The target was large ribosomal subunit protein bL9 from Candidatus Doudnabacteria.

Target sequence: MKVILTKDVAGMGRAGDIKEVSDGHARNFLIPKHLALPATTDVLARVQKEEKEHQEKVKRLQEQAGTLKSKIENKTFIITVKDSGVHKLYSAIHEDQIAQEISKKIDLSIAPIQVIIKQAINTLGIHDAEIKLTDSIHATVKIEVKKQN

Starting minibinder sequence: SRERARRRFNEAARLLEAWIRERPDDEDARAVLELIRRAKALGWDEADAAEARRIIRESDSPALSLLAVGVHRYAQGDPQWETILYVAAEFIRQ

The predicted pose of the binder on its target:
């Protein structure tokens, strides 16, 4: 059976080494003495499978994000406020309002944590916001803040 | 990669935090959690390496020993770090 050493074992290897040993040696000596743990072929294969599945998910998200970016990049999304001063808002526009407005216009739900506001949106007019689609793909959107009629 | 390491270290840290909640007097588990935090922050030094070697040598828990090995191998740039850390995490879940 395959084991992974948890201690240095003279004549066998160092802690962290994976060794093929007889089942008897593993079960009657190495494991009970806390010198090794079982490292079955199935466990080792799961490490590789998990990483491959993660990379495939990342790839699919990047492909979907590229399409979504092309749909929203530099598009203008309107947020209407009921009451404001001549130029300033009584309260800033937050990520949840932006996420909600964008989600109304596309087939996917945008979560507030995906919205990046670099400078507070506290005036009427056009502002920039970024939408994080993946770790490496962001879209820039325009937010037009208008006073309600 | 650093992203893969952060993911594996975050999982190991969650498991150790749960372990410590159930066994608040387990000083080796606390020491390994601190080593993980040091490795994530890229602040690893010879004192951290000496502490890892101490835990590997002295811990009564083979899973904690193996976690310490995984973190130490990562800091050395040894590509086997991820397999070692994964196996250790599987046994901690038990």
């Amino acid at each position: 059976m395959k084991v992974i050493l948890t201690k240095d074992v003279a004549g066998m290897g160092r802690a962290g080494d994976i060794k093929e040993v007889s089942d008897g040696h593993a079960r009657n000596f190495l494991i009970p003495k806390h010198l090794a743990l079982p490292a079955t072929t199935d466990v080792l294969a799961r490490v590789q499978k998990e990483e491959k599945e993660h990379q495939e998910k990342v790839k699919r998200l990047q492909e979907q994000a590229g399409t979504l970016k092309s749909k929203i990049e530099n598009k203008t999304f309107i947020i209407t406020v009921k009451d404001s001063g001549v130029h300033k808002l009584y309260s800033a526009i937050h990520e949840d309002q932006i996420a909600q407005e964008i989600s109304k216009k596309i087939d996917l739900s945008i979560a507030p944590i995906q919205v990046i506001i670099k400078q507070a949106i506290n005036t009427l007019g056009i502002h920039d916001a970024e939408i994080k689609l993946t770790d490496s793909i962001h879209a820039t959107v325009k937010i037009e803040v208008k006073k309600q009629n | 990669s650093r992203e893969r390491a952060r993911r594996r270290f975050n999982e190991a840290a969650r498991l150790l935090e749960a372990w410590i909640r159930e066994r608040p007097d387990d000083e080796d588990a606390r020491a390994v959690l601190e080593l993980i935090r040091r490795a994530k922050a890229l602040g690893w030094d010879e004192a951290d390496a000496a502490e890892a070697r101490r835990i590997i040598r002295e811990s009564d828990s083979p899973a904690l020993s193996l976690l310490a090995v995984g973190v130490h191998r990562y800091a050395q740039g040894d590509p086997q770090w991820e397999t070692i850390l994964y196996v250790a995490a599987e046994f901690i879940r038990q």

All structures and binding effects here were computed rather than measured, and they may be mistaken.

Candidate 1 was p.Tyr86Asn, in binder helix 5, where the tyrosine lay against target Val43, Arg46 and Val47. The mutation was expected to raise affinity for the target, and this design became the incumbent. The asparagine kept only the contact with Val47, so the contacts did not explain the gain.

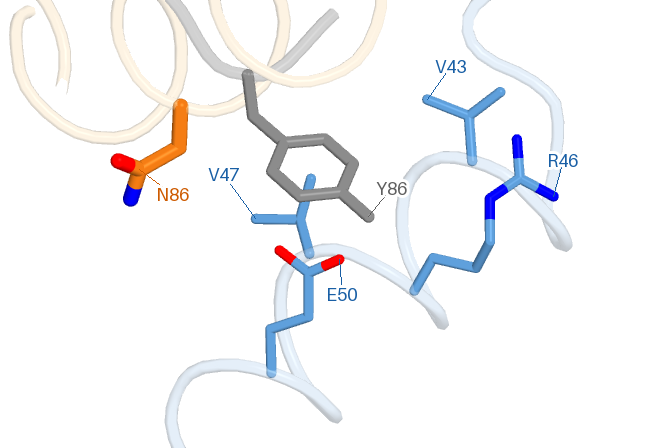
Binder p.Tyr86Asn, with the old side chain in gray, the new one in orange, and target Val43, Arg46, Val47 and Glu50 in blue. Throughout, dashed lines are the polar contacts of just the one model drawn; the text goes by what most predictions agree on, which may be fewer bonds.

Candidate 2 was p.Arg93Pro, at a helix 5 residue with no lasting target contact. Its predicted effect on binding was neutral, and the incumbent stayed. The proline also made no lasting contact. Proline usually disrupts helices, but there was probably little to disrupt so near the chain's end.

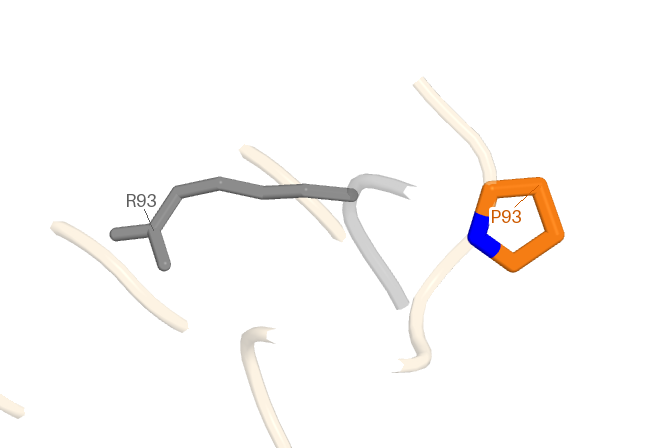
Binder p.Arg93Pro, with the old binder overlaid on the new pose and no target residue near enough to draw.

Candidate 3, p.Phe91Met, replaced a helix 5 ring that rested on target Leu37, Pro38 and Val43. The binder showed a large predicted loss in affinity relative to the incumbent and was dropped. It could not be placed reliably on the target. Flexible methionine may have been a poor substitute for a flat, well-defined group on this patch.

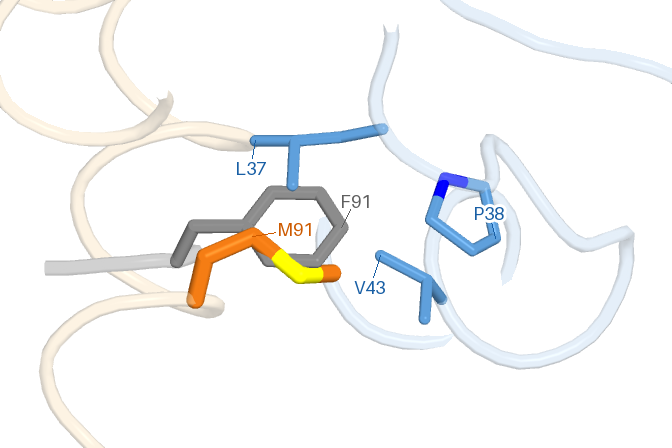
Binder p.Phe91Met beside target Leu37, Pro38 and Val43.

Candidate 4 was p.Ile56Val + p.Arg57Leu + p.Asp78Glu. In binder helix 3, Ile56 made a backbone hydrogen bond to target Lys7 and Arg57 grazed that lysine, while loop residue Asp78 had no regular partner. Modelled association was disfavored relative to the incumbent, which was retained. Val56 and Leu57 preserved the Lys7 contacts, and Glu78 gained a salt bridge to target Arg14. Binder Glu11 came near target Glu50, a possible source of repulsion, but no single mutation could be blamed.

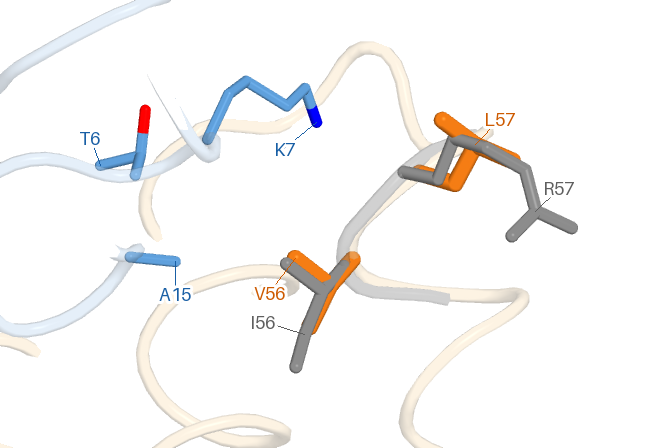
Binder p.Ile56Val + p.Arg57Leu near target Thr6, Lys7 and Ala15.

Candidate 5 was p.Arg7Gln + p.Ser65Gln + p.Phe91Tyr. Binder Arg7, in helix 1, brushed target His54; Ser65, in helix 4, hydrogen-bonded to target Lys7; and Phe91 covered target Leu37, Pro38 and Val43. Predicted binding got much worse, and the set was discarded. Gln7, Gln65 and Tyr91 formed hydrogen bonds to target His54, Thr6 and the Pro38 backbone, respectively. However, binder Ile56 and Ser59 lost their backbone bonds to target Lys7, as did Asp60 to target His34. The longer residue at 65 may have pried that stretch away.

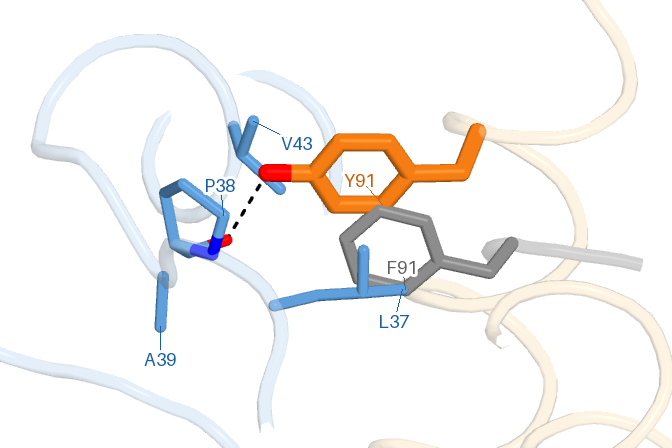
Binder p.Phe91Tyr with target Leu37, Pro38, Ala39 and Val43.

Candidate 6 was p.Arg57Gln + p.Ser59Gln. Binder Arg57 grazed target Lys7, and loop residue Ser59 made a backbone hydrogen bond to it. The pair was expected to leave affinity intact and was not adopted. Both contacts persisted, plausibly because a bond made through the backbone depends little on the side chain.

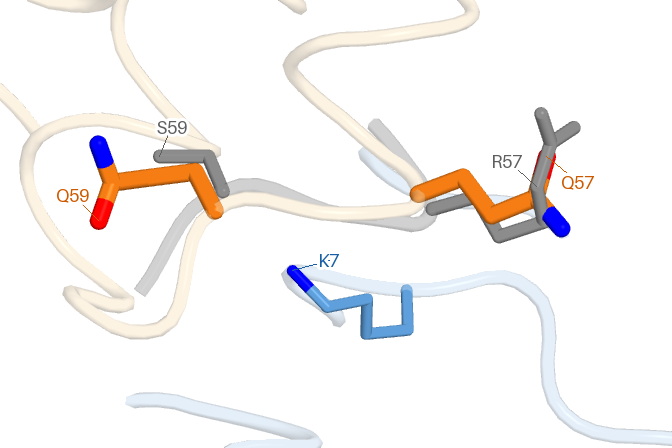
Binder p.Arg57Gln + p.Ser59Gln beside target Lys7.

Candidate 7 was p.Asp60Gln + p.Leu66Ile + p.Val87Met. Binder loop residue Asp60 had its backbone bond to target His34, and Leu66 in helix 4 sat on target Ile4 and Thr6. Val87 in helix 5 skimmed target Ile4, Val43, Leu44 and Val47. Its computed effect on binding was strongly unfavorable, and the incumbent stood. Gln60 and Ile66 kept their partners, while Met87 pressed against target Ile4, Ala39 and Leu44. The contacts offered no clear cause, though crowding by methionine or the poorer helical fit of branched isoleucine was possible.

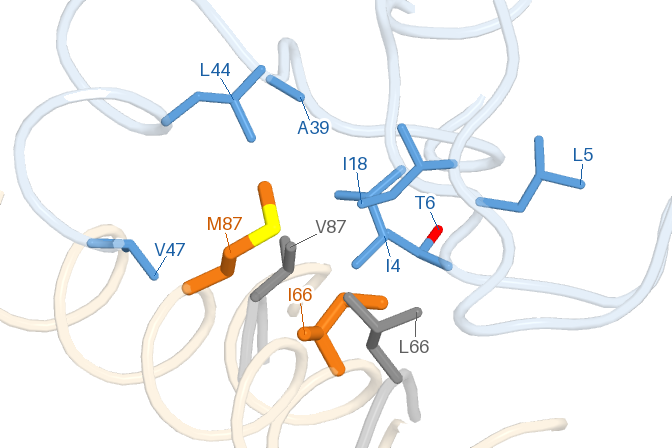
Binder p.Leu66Ile + p.Val87Met among target residues including Ile4, Thr6, Ala39 and Leu44.

Candidate 8, p.Phe91Trp, changed the binder ring lying on target Leu37, Pro38 and Val43. The binder showed predicted parity in affinity with the incumbent, so phenylalanine stayed. Tryptophan still covered Leu37 and Pro38, gave up Val43 and hydrogen-bonded to the Pro38 backbone. The new bond may have offset the lost packing.

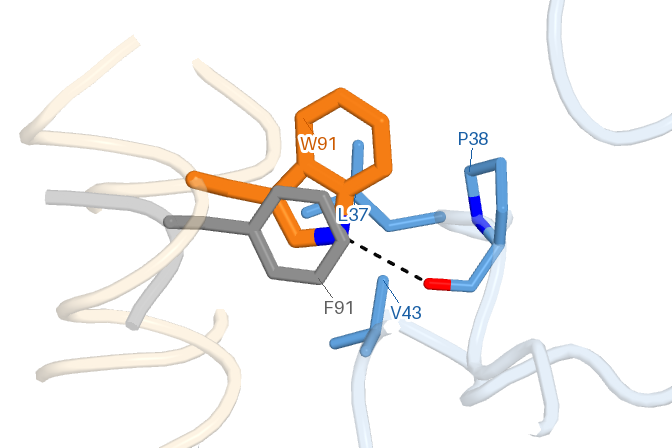
Binder p.Phe91Trp with target Leu37, Pro38 and Val43.

Candidate 9 was p.Leu66Gln + p.Asn86Phe + p.Glu90Ser. Binder Leu66 contacted target Ile4 and Thr6, Asn86 met target Val47, and Glu90 in helix 5 formed a salt bridge with target Arg46. Modelled association was heavily disfavored relative to the incumbent, and nothing was kept. No dependable binding arrangement emerged. Placing a polar amide against hydrophobic Ile4 and removing the salt bridge were both plausible causes, but neither was tested alone.

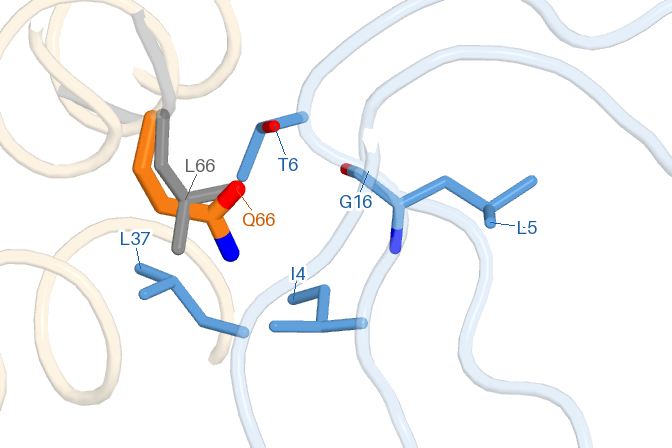
Binder p.Leu66Gln overlaid on the earlier design's pose, near target Ile4, Thr6 and Leu37.

Candidate 10 was p.Arg57Gln + p.Arg73Gln. Binder Arg57 lightly touched target Lys7. Arg73, in helix 4, hydrogen-bonded to the target Ala15 backbone and paired with target Asp17, although it lay near the like-charged target Arg14. Predicted binding got worse, and the pair was set aside. Gln57 brushed target Lys7 and Asp8, while Gln73 held no stable contact. Since p.Arg57Gln had been tolerated in candidate 6, the lost reach and charge at 73 were the likelier cause.

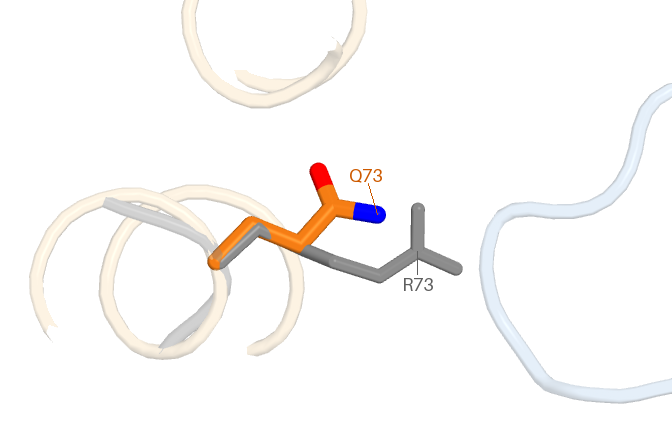
Binder p.Arg73Gln, with the old binder superposed on the new pose and no target residue within drawing range.

Candidate 11 was p.Arg8Gly + p.Asp78Ala + p.Asn86Ala. Binder Arg8 in helix 1 grazed target Glu51, Asp78 had no regular partner, and Asn86 leaned on target Val47. The mutations were expected to lower affinity and were not carried forward. Gly8 and Ala78 made no lasting contact, and Ala86 only brushed target Arg46. Nearby, binder Thr83 gained contacts with target Arg46 and Glu50, while binder Ile84 left target Gly16. Shifted helix 5 packing, or a helix 1 loosened by glycine, may have contributed.

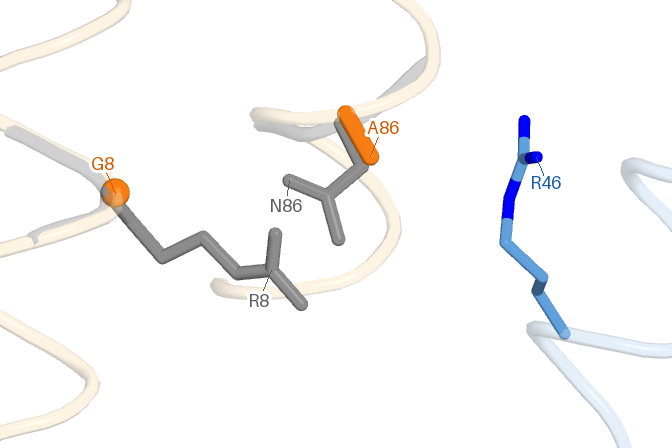
Binder p.Arg8Gly + p.Asn86Ala with target Arg46, the old binder overlaid on the new pose.

Candidate 12 was p.Arg57Ala + p.Ala63Glu. Binder Arg57 only just reached target Lys7, as did Ala63, in helix 4, with target Leu37. The predicted effect on binding was favorable, and the pair entered the incumbent. Both contacts remained marginal and did not account for the gain. Alanine's preference for helices or the binder's more negative charge might have helped.

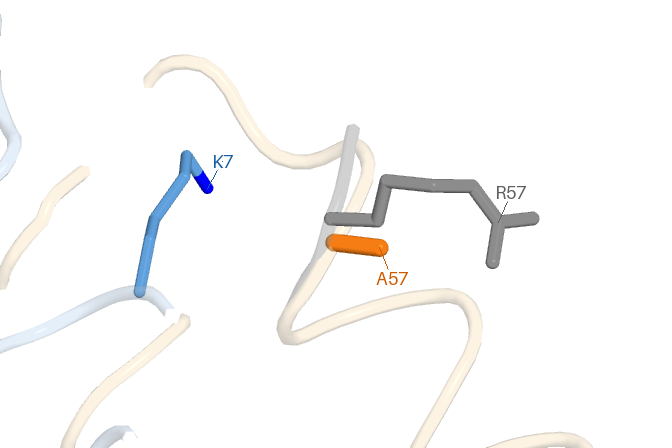
Binder p.Arg57Ala beside target Lys7.

Candidate 13 was p.Glu58Tyr + p.Arg73Tyr. Binder Glu58 in helix 3 skimmed target Lys7, and Arg73 engaged the target's Ala15 backbone and Asp17. The binder showed a computed loss in affinity relative to the incumbent and was dropped. Tyr58 had no regular partner. Tyr73 kept the Ala15 bond and lay against target Arg14, but lacked the salt bridge. That loss may have mattered, along with contacts lost elsewhere, including the backbone bond from binder Ser59 to target Lys7.

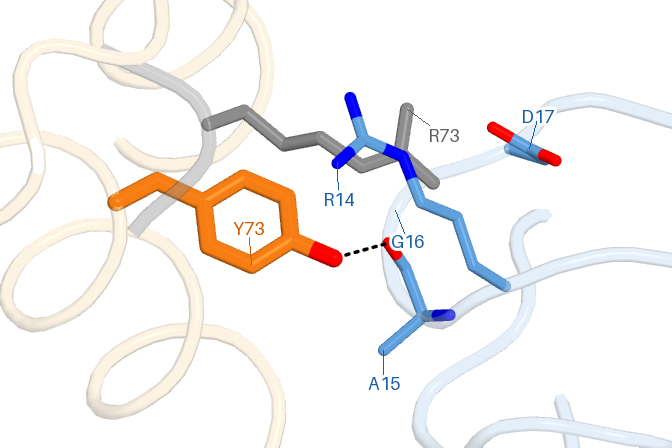
Binder p.Arg73Tyr with target Arg14, Ala15, Gly16 and Asp17.

Candidate 14 was p.Ser65Tyr + p.Glu82Val + p.Val87Met. Binder Ser65 sat against target Thr6 and hydrogen-bonded to Lys7. In helix 5, Glu82 lay near the like-charged target Glu51, and Val87 grazed target Ile4, Val43, Leu44 and Val47. Predicted association was strongly disfavored, and the incumbent remained. The binder found no reliable placement. Both 65 and 87 had also been enlarged in earlier losing candidates, which suggested limited room at one or both sites.

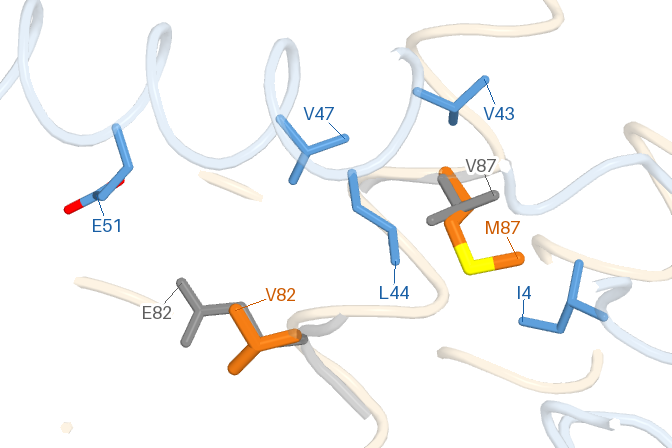
Binder p.Glu82Val + p.Val87Met overlaid on the earlier design's pose, with target Ile4, Val43, Leu44, Val47 and Glu51.

Candidate 15 was p.Glu82Tyr + p.Asn86Phe + p.Phe91Asn, all in binder helix 5. Glu82 faced target Glu51, Asn86 touched target Val47, and Phe91 covered target Leu37, Pro38 and Val43. Modelled binding got better, and this became the incumbent. Tyr82 rested on Glu51 and hydrogen-bonded to target Glu50, while Phe86 spanned target Val43, Arg46 and Val47. Asn91 retained Leu37 and bonded to the Pro38 backbone. Relief of charge repulsion and broader packing probably helped, though no mutation was isolated, and candidate 1 had shown that a ring at 86 was not always preferred.

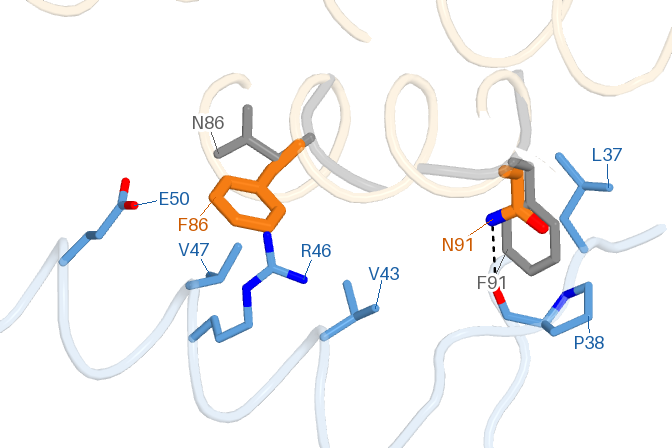
Binder p.Asn86Phe + p.Phe91Asn with target Leu37, Pro38, Val43, Arg46, Val47 and Glu50, the old binder superposed on the new pose.

Candidate 16 was p.Pro62Trp, in binder helix 4, where the proline nestled against target Thr6, His34 and Leu37. The mutation was expected to lower affinity sharply and was rejected. Tryptophan reached Thr6 and Leu37 but not His34, and binder Asn91 lost its bond to target Pro38. The site probably suited a compact ring better than a bulky indole.

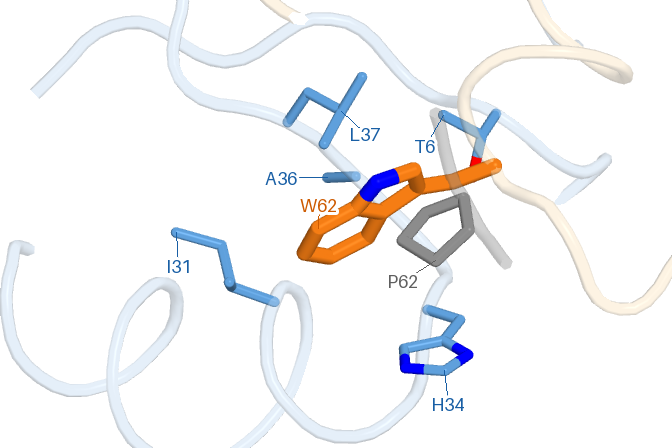
Binder p.Pro62Trp among target Thr6, Ile31, His34, Ala36 and Leu37.

Candidate 17 was p.Ser65Met + p.Arg73Met. Binder Ser65 touched target Thr6 and hydrogen-bonded to Lys7, while Arg73 bonded to the target Ala15 backbone near Arg14. The computed effect on binding was unfavorable, and the incumbent was kept. Met65 lay against Thr6 and Lys7 without the hydrogen bond, and Met73 merely brushed target Ala15 and Gly16. Binder Ile56 and Ser59 lost their backbone bonds to Lys7, although Ala57 gained one. Nonpolar contact apparently could not replace the polar network.

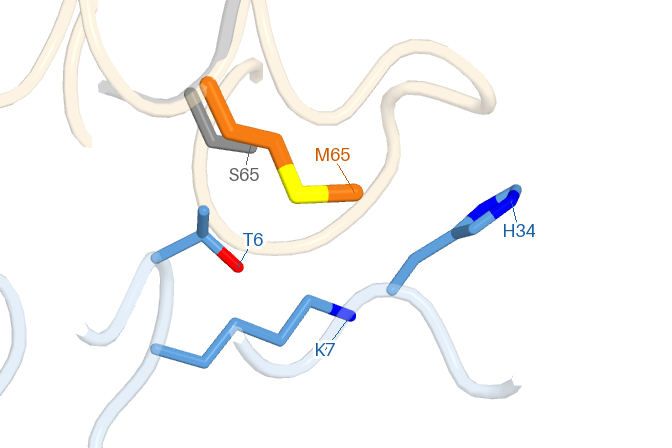
Binder p.Ser65Met beside target Thr6, Lys7 and His34.

The best design overall was candidate 15, predicted to bind far better than the start. It differed from the start by p.Arg57Ala + p.Ala63Glu + p.Glu82Tyr + p.Tyr86Phe + p.Phe91Asn.

Final sequence: SRERARRRFNEAARLLEAWIRERPDDEDARAVLELIRRAKALGWDEADAAEARRIIAESDSPELSLLAVGVHRYAQGDPQWYTILFVAAENIRQ

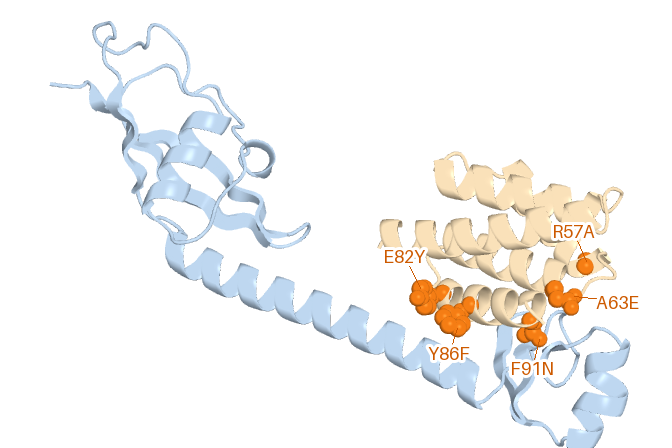
The whole final complex, with the target in pale blue, the binder in pale orange and the side chains that differ from the start as orange spheres.

The predictions favored a close fit of binder helix 4 over target Ile4, Thr6, Lys7 and Leu37, with compact proline at 62, small hydrogen-bonding serine at 65 and leucine at 66. Of these, only position 62 was tested alone. They also favored keeping the backbone bonds from binder 56, 59 and 60 to target Lys7 and His34, and a long, positive arginine at 73 reaching the target Ala15 backbone.

Along binder helix 5, the preferred combination put uncharged tyrosine at 82 by target Glu50 and Glu51, phenylalanine at 86 over target Val43 and Val47, small valine at 87, and glutamate at 90 opposite target Arg46. Position 91 accepted phenylalanine, tryptophan or, within that combination, an asparagine bonding to the target Pro38 backbone.

The clearest things to avoid were tryptophan at 62 and methionine at 91. Combined mutations also argued against bulk at 65 or 87, replacing Leu66 and removing Arg73. New side-chain contacts did not improve predicted binding when the backbone bonds to target Lys7 were disrupted.